# Fitting a nanobody to a helix and its neighboring strands on MraZ

How can one binding surface accommodate a negative charge, polar amides and greasy side chains all at once? This site on MraZ, a transcriptional regulator from unclassified Dehalococcoidia, presents a glutamate on a strand beside a helix bearing glutamines, a tryptophan and a methionine. All structures and binding outcomes here are computed, and none has been tested by experiment.

The target sequence: MAFRGTYEHTLDDRGRVAIPARYRHLFSEGIILVQGEDGCVEMYNPHDFEVSSEAYTAEPVATRHGRHLRRTRFAPAFDAELDRQGRVVVPPFLRQWGDLNGGVIICGREDCLEIWNPQCWAQEMGQMGQAKPEEGT

The starting nanobody: QVQLQESGGGLVQAGGSLRLSCAASGSTSGISLMGWYRQAPGKQRELVAVIYRGNTRYADSVKGRFTISRDNAKNTVYLQMDSLRPEDTAVYYCNAVDFSRNGLAYWGQGTQVTVSS

Predicted complex (target, then binder):
């Protein structure tokens, strides 16, 4: 299951954002919203979240490291559902993490949708898209 | 198809000011995000300032010294650079993003800014 593309959407005053219509059916069983390490909010269906989280649960829970990994992944994760208009509520904790207010960029990262503050998206994408090849950095 | 034309670069003494301009022409109706990046020799390109529908963000190194603004009627973005320092020396690139075209990015050819001590 591959999430692709880049979309401009808007959070409303209640923290709701419409999901690209082509992907809404993939969230019919629910949504997991989680803190993204690069400063975005990641949005998974439950199956993809489980798969993506396997690395965080590989270490035994009886160890301090195993408990730390689990807290890092699951404590900033929130359950959500689409409403009848195909929107999801982004909770205040995650809106603060992602600096999400008003206009947002949603992009596919194969295993999830990412929800970005547009200026942060520009910073991330500009660094990844280094200068034209003639620069040679 | 969008074309970006940069202007305003040059040589300036430390403490001085420059104003960069970037005019967007062509099919510009889907462009909601414009900004300035810079690349110094031997360094990665970095975001300097970006404006999205009136909301701005700056690199920490330029906060309080640089100001981005946009004239929507002219589809032109400006970078006012005050209190310039030698470390601001770089090629400055204008960027525009069209989200109606899947986030297609357009880049100017760059304009040199050189700040002498």
């Amino acid at each position: 299951m591959a999430f692709r593309g880049t979309y401009e959407h808007t959070l409303d005053d209640r923290g709701r954002v419409a999901i690209p219509a082509r992907y809404r059916h993939l969230f019919s069983e629910g949504i997991i919203l989680v803190q993204g390490e690069d400063g975005c909010v990641e949005m998974y269906n439950p199956h993809d979240f489980e798969v993506s989280s396997e690395a965080y649960t590989a270490e035994p829970v009886a160890t301090r490291h195993g408990r730390h990994l689990r807290r890092t992944r699951f404590a900033p994760a929130f359950d959500a559902e689409l409403d009848r208009q195909g929107r999801v509520v982004v909770p205040p904790f995650l809106r603060q993490w992602g600096d999400l207010n008003g206009g947002v960029i949603i992009c596919g990262r194969e295993d999830c949708l990412e929800i970005w503050n547009p200026q942060c998206w520009a910073q991330e994408m500009g660094q990844m898209g280094q200068a034209k090849p003639e620069e040679g950095t | 198809q969008v074309q970006l034309q940069e202007s305003g670069g040059g040589l300036v003494q430390a403490g001085g000011s420059l104003r960069l301009s970037c005019a967007a022409s062509g099919s510009t109706s889907g462009i909601s995000l414009m900004g300035w990046y810079r690349q110094a020799p031997g360094k990665q390109r970095e975001l300097v300032a970006v404006i999205y529908r009136g909301n701005t963000r700056y690199a920490d190194s330029v906060k309080g010294r640089f100001t981005i603004s946009r004239d929507n009627a002219k589809n032109t973005v400006y970078l006012q650079m005050d209190s310039l320092r030698p470390e601001d020396t770089a090629v400055y690139y204008c960027n525009a993003v069209d989200f109606s075209r899947n986030g297609l990015a357009y880049w100017g050819q760059g304009t040199q800014v050189t700040v002498s001590s």

Numbering runs sequentially along each chain, without an antibody numbering scheme. At the start, the binder's S32, Y52 and R53 converge on the target's E8, while its F99 lies against T6, E8, I105 and W121. The binder's framework and its binding loops, the CDRs, share the target helix running from P118 to Q127. Each step makes substitutions in the best design so far.

## Around the glutamate and the start of the helix

How does a variant with R53K and R57L, both in CDR2, stack up against the starting design? It is predicted to bind better, and both substitutions are kept. Lysine preserves the salt bridge to the target's E8, leucine rests on Q119 as arginine did, and the binder's R45 now reaches Q130. Leucine may cover Q119 without the cost of confining a long, charged chain, but the two changes cannot be separated.

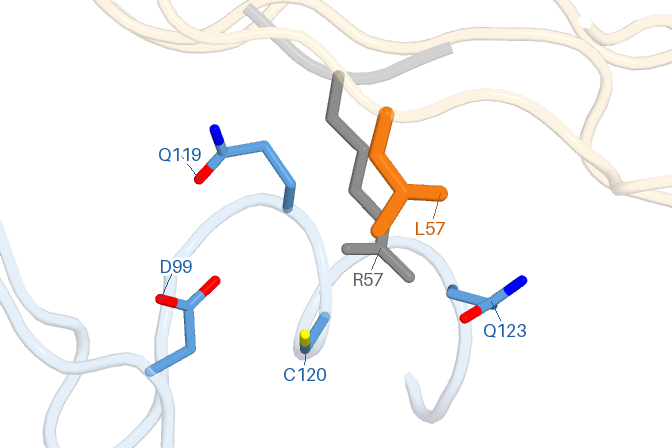
R57L near target Q119 and Q123, with the old side chain gray, the new one orange and target residues blue. Dashes in these pictures mark polar contacts in a single prediction; some don't hold up in repeat predictions, and the text doesn't count them.

Following Y52H, K53R and F99L, how does the binder compare with the best design so far? Predicted binding is far worse, and no reliable bound arrangement emerges. Binder Y52 had hydrogen-bonded to the target's E8 and lain against G103, P118 and Q119. Shrinking both it and F99 may remove too much support, though no single substitution can be blamed.

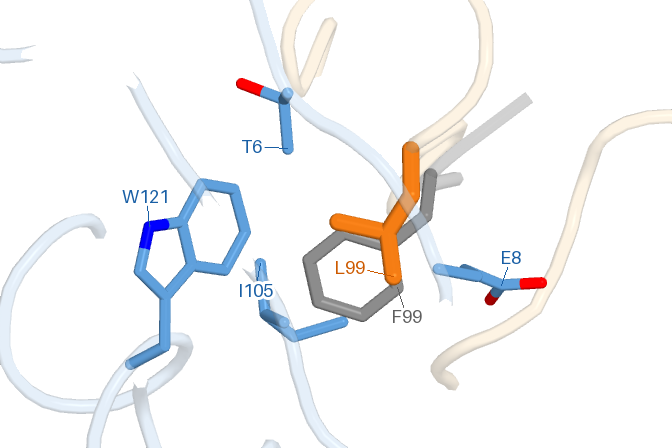
F99L beside target T6, E8, I105 and W121.

If S32G were built, would it beat the best design so far? Probably not; it is predicted to fall short. Glycine has no hydroxyl, so this CDR1 position gives up its hydrogen bond to the target's E8, and binder Y52 slips off Q119. In this setting, nothing appears to make up for those losses.

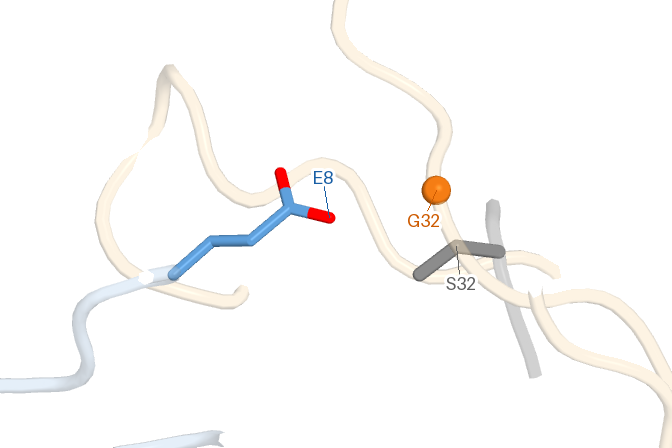
S32G beside target E8.

Where does a variant with Y52R and F99W stand? Far behind in predicted binding, with no convincing placement on the target. Arginine might seem a natural partner for the target's E8, but it replaces a ring that also covered G103, P118 and Q119. Tryptophan, meanwhile, needs more room than phenylalanine near I105 and W121. Either could be the trouble.

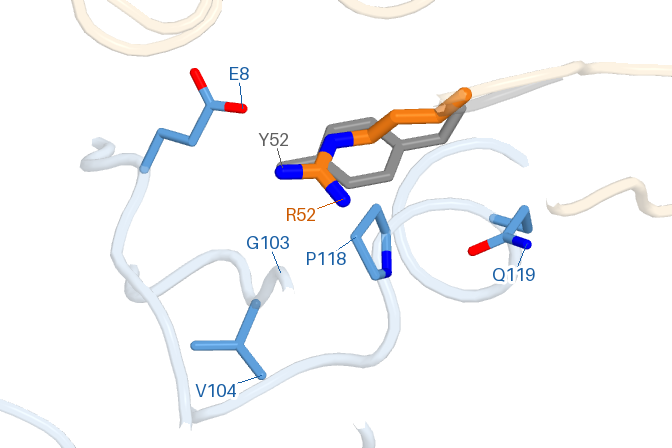
Y52R laid onto the earlier design's pose, near target E8, G103, P118 and Q119.

## Along the helix and across to the strands

What happens to binding after A105F in CDR3? It is predicted to improve, and the substitution is carried forward. Alanine made no lasting contact, whereas phenylalanine reaches the target's W121, M125 and G126. Tryptophan and methionine are good nonpolar partners for a ring, and glycine allows a close approach, so the gain plausibly comes from burying this patch.

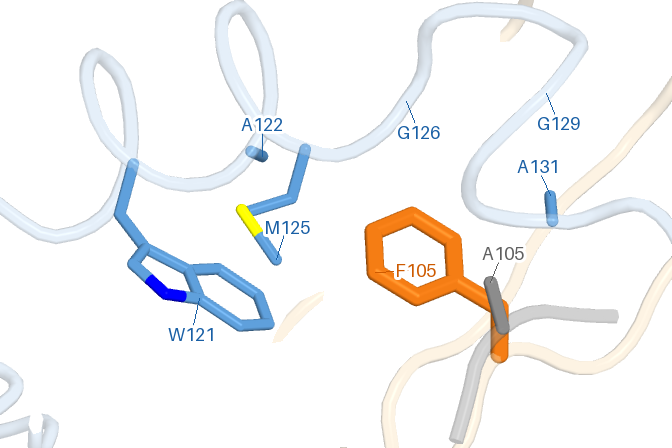
A105F beside target W121, M125 and G126.

Would a binder carrying V50A and K53R outdo the best design so far? Probably not; its modeled binding is weaker. Alanine still touches the target's Q119, and arginine still pairs with E8. Elsewhere, binder L33 gains W121 while F105 loses G126. Such small rearrangements do not clearly explain the decline.

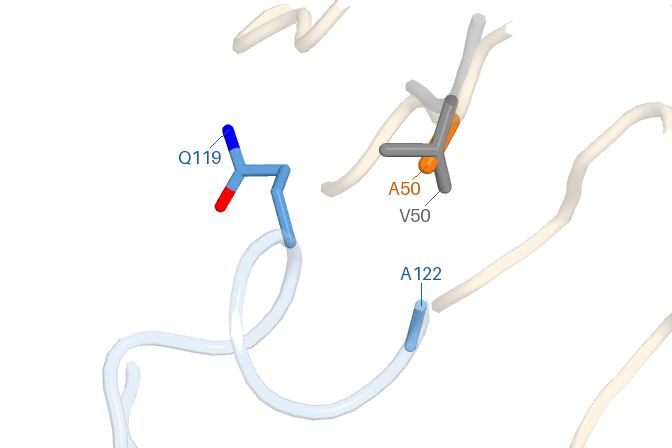
V50A near target Q119 and A122.

How do L57W and F99L together measure up? The prediction puts them far behind. Tryptophan stays on the target's Q119, but binder Y52 loses its contact there and N55 loses its backbone hydrogen bond. L99 keeps E8, I105 and W121 while letting go of T6. The bulky tryptophan may disturb CDR2 around Q119, although its effect is not isolated.

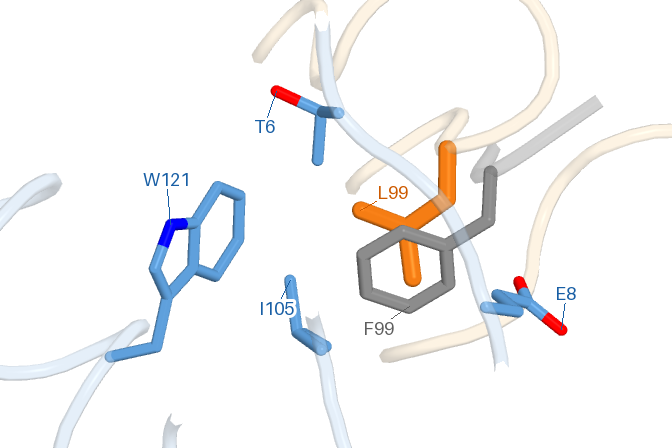
F99L among target T6, E8, I105 and W121.

With Y52H and L57R, how does binding compare? It is computed to be worse. Histidine keeps the hydrogen bond to the target's E8 but rests only on P118, giving up G103 and Q119. Arginine stays on Q119 and adds a salt bridge to the target's D99. A new ion pair, then, does not guarantee a better design.

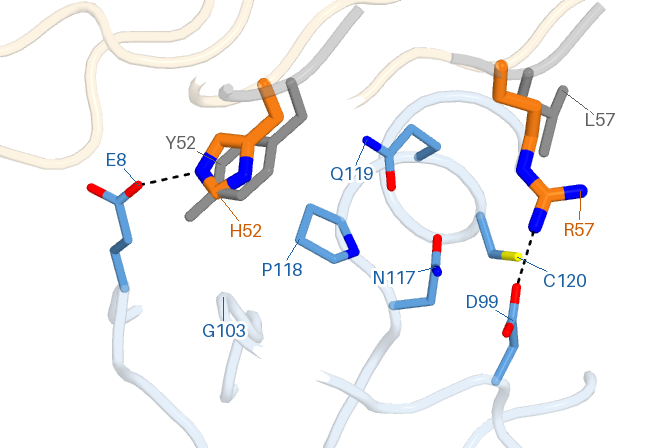
Y52H and L57R near target E8, D99, P118 and Q119.

Suppose we built L33Y, V97W and F105L together: would that win? Probably not; it is predicted to fall far short. W97 extends beyond the target's W121 to T6, M125 and M128. But the binder shifts: Y33 trades P118 for M125, L105 touches only M128, and V50 and Y52 both leave Q119. The larger rings may push the binder out of register with the helix.

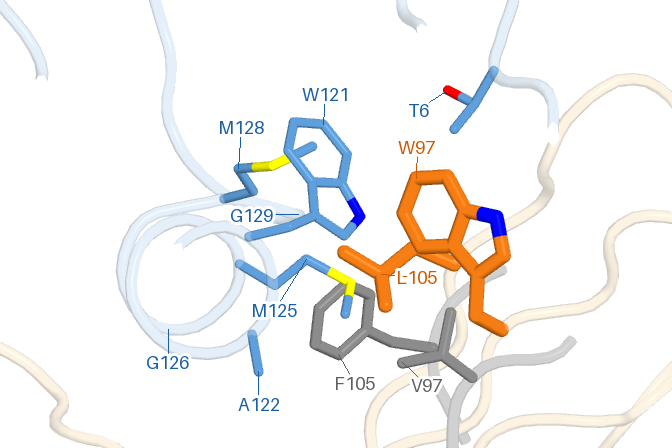
F105L and V97W near target W121, M125, G126 and M128.

## The CDR2 face

How does Y52I alone stack up against the best design so far? It falls far behind in predicted binding, and the model finds no dependable complex. Isoleucine can neither hydrogen-bond to the target's E8 nor offer a flat ring to G103, P118 and Q119. Since histidine kept that bond and its variant still lost, tyrosine probably matters for both shape and polarity.

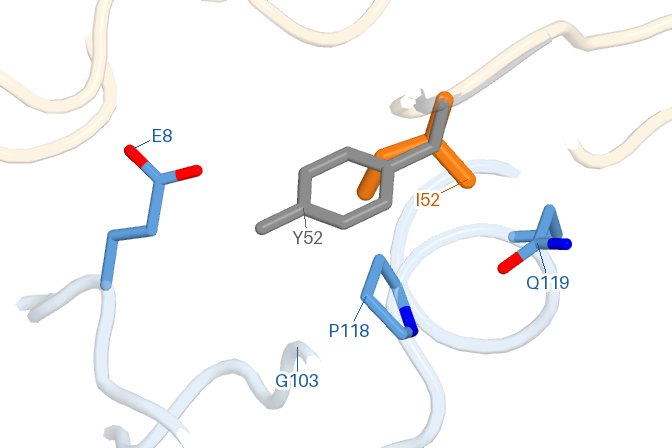
Y52I laid onto the earlier design's pose, beside target E8, G103, P118 and Q119.

Following L57F, how does the binder fare? It is expected to bind worse. Phenylalanine touches the target's Q119 as leucine did, but binder Y52 loses G103 and Q119, and N55 loses its backbone hydrogen bond. New contacts from binder N102 to T6 and W107 to G126 seem not to compensate. As with tryptophan, a ring here appears to unsettle its neighbors.

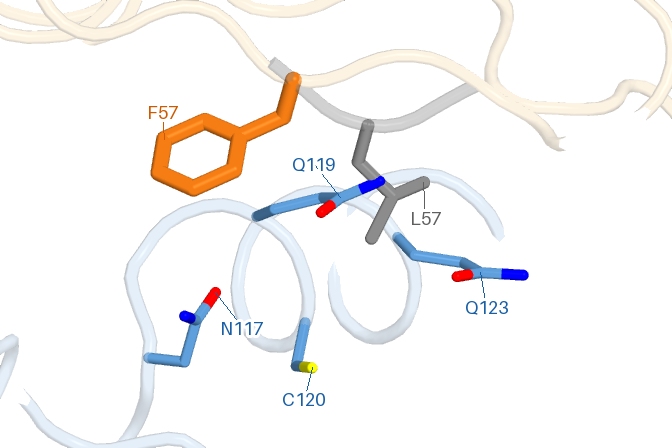
L57F near target Q119 and Q123.

## Where the loops meet the tryptophan and its neighbors

Would S32G, L33I and F99L, built together, beat the best design so far? Most likely yes, according to the prediction, and all three are kept. G32 again gives up the hydrogen bond to the target's E8, and L99 retains only E8 and I105. However, I33 adds W121 to its contacts with P118 and A122. In the framework, Y37 and L47 gain Q127 and W107 gains G126, while Y52 stops packing against E8 but keeps its hydrogen bond.

The binder may be settling more fully along the helix. S32G lost on its own and F99L appeared in losing combinations, so context seems to matter, but L33I is untested alone and cannot take the credit.

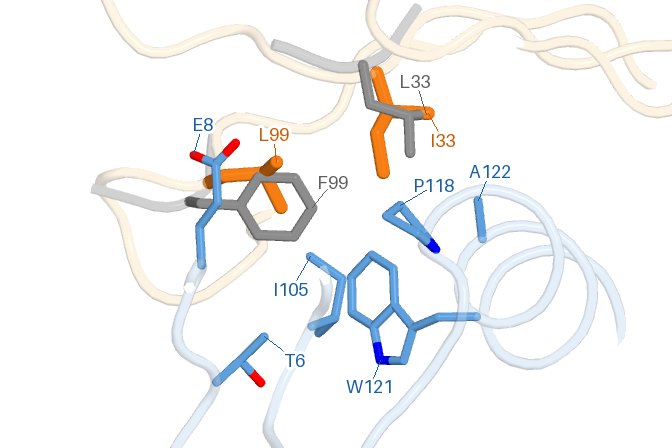
F99L and L33I near target E8, I105, P118, W121 and A122.

Where do Y52H and F105D leave the design? Far behind in predicted binding, without a trustworthy bound structure. Histidine again shortens the ring that spans the target's E8 and helix. Aspartate brings a charge to the position facing W121, M125 and G126, where shedding its water would probably be costly. Both changes may contribute.

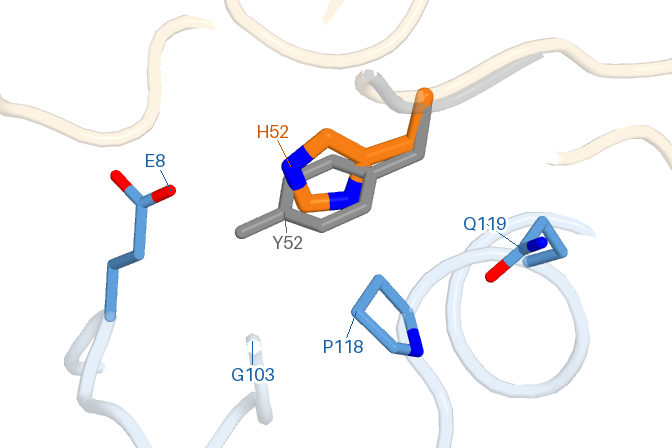
Y52H laid onto the earlier design's pose, near target E8, G103, P118 and Q119.

After N55D, L99F and G103A, how does the binder compare? Its predicted binding is worse. F99 regains the target's T6 and W121, A103 settles on those same residues, which glycine only grazed, and D55 keeps the backbone hydrogen bond to Q119. Yet binder K53 loses its salt bridge to E8, Y52 leaves Q119 and N102 leaves G5. The added packing may not repay those losses.

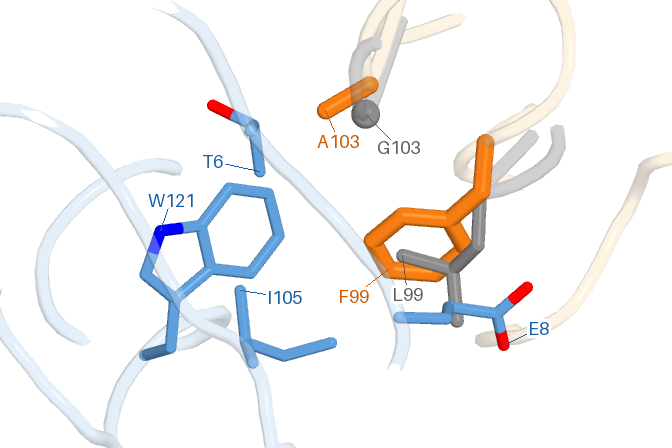
Binder L99F and G103A beside target T6, E8, I105 and W121.

Could a variant with N55I, V97E and G103A come out on top? Probably not; it is predicted to fall far short, and its position on the target is unresolved. Binder V97 had rested on the target's W121, an unpromising place for glutamate's charge. Isoleucine may also distort the CDR2 backbone that bonds to Q119, but the causes cannot be untangled.

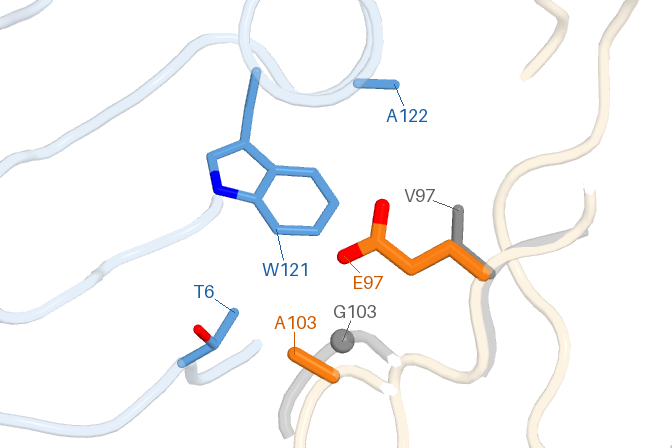
Binder V97E and G103A laid onto the earlier design's pose, near target T6, W121 and A122.

## The helix face, from proline to methionine

How does I33H rank against the best design so far? Far behind it, by prediction. Histidine still touches the target's P118, W121 and A122, and even adds a hydrogen bond to the P118 backbone. But the binder shifts, with Y37 losing Q127 and Y52 losing the target's G103. As with tyrosine earlier, a polar ring seems to fit this nonpolar spot poorly.

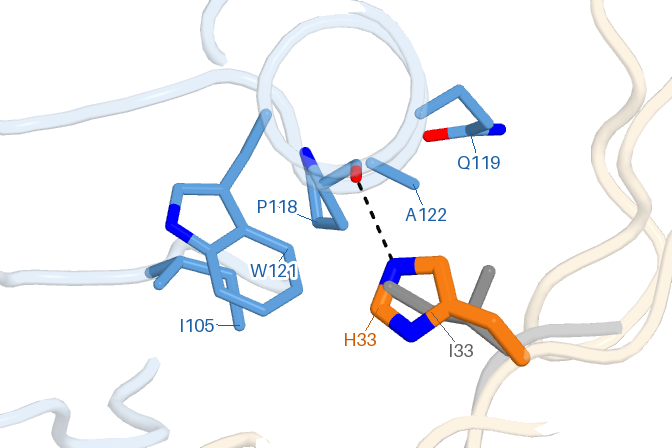
I33H beside target P118, W121 and A122.

What does L57Y do to binding? The prediction is far worse, with no credible docking of the two chains. Binder L57 had been lying against the target's Q119 and Q123. With no new contacts to inspect, the cause is uncertain, but the phenylalanine and tryptophan variants also lost, suggesting that this position accommodates rings badly.

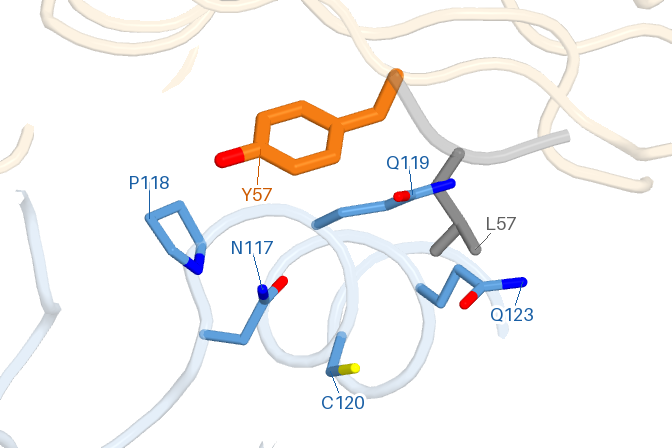
L57Y laid onto the earlier design's pose, near target Q119 and Q123.

If N55T and V97Y were built together, would they beat the best design so far? Probably not; the modeled binding falls far short. Threonine keeps the backbone hydrogen bond to the target's Q119 and adds another bond to it, while tyrosine extends from W121 to A122 and M125. However, binder Y37 and L47 both lose Q127, including L47's backbone hydrogen bond. The larger side chain at 97 may hold the framework away from the helix.

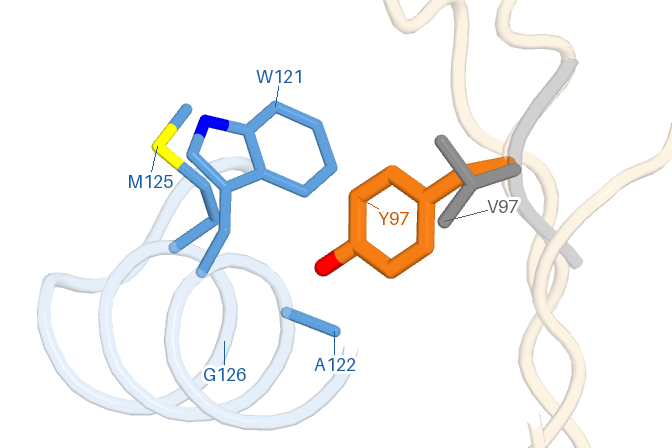
V97Y beside target W121, A122 and M125.

## What this surface asks of a binder

The best design overall carries S32G, L33I, R53K, R57L, F99L and A105F. It is predicted to bind far better than the starting nanobody, although confidence in its modeled interface is only moderate.

Its sequence: QVQLQESGGGLVQAGGSLRLSCAASGSTSGIGIMGWYRQAPGKQRELVAVIYKGNTLYADSVKGRFTISRDNAKNTVYLQMDSLRPEDTAVYYCNAVDLSRNGLFYWGQGTQVTVSS

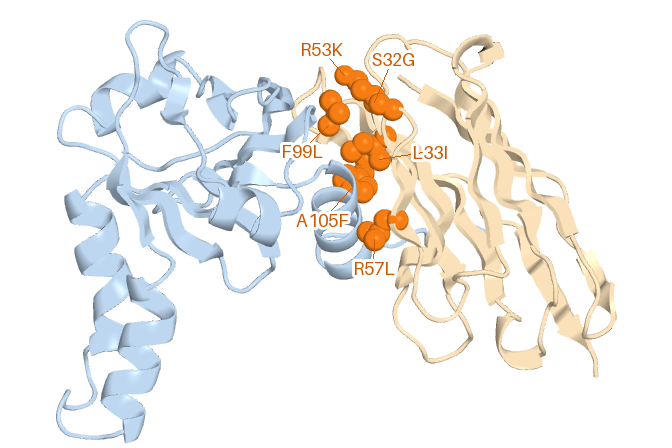
The final complex, with the target pale blue, the binder pale orange and side chains that differ from the start shown as orange spheres.

At the target's E8, the predictions favor tyrosine at binder position 52, which supplies a hydrogen bond while covering G103, P118 and Q119, and a positive partner such as lysine at 53. Around the target's W121, they favor compact nonpolar side chains at 33 and 97, with phenylalanine at 105 reaching on to M125 and G126. Leucine at 99 covers the target's E8 and I105, but is favored only in the company of G32 and I33.

Along the helix, the preferred design has V50 and L57 against the target's Q119, the N55 backbone bonded to it, and framework residues Y37, L47 and W107 covering the stretch from A122 to Q127. The predictions argue against replacing Y52 or putting rings at 33 or 57, and, on evidence from combined substitutions only, against bulk at 97 or negative charge facing W121. They favor filling open nonpolar surface while leaving the neighboring contacts in place.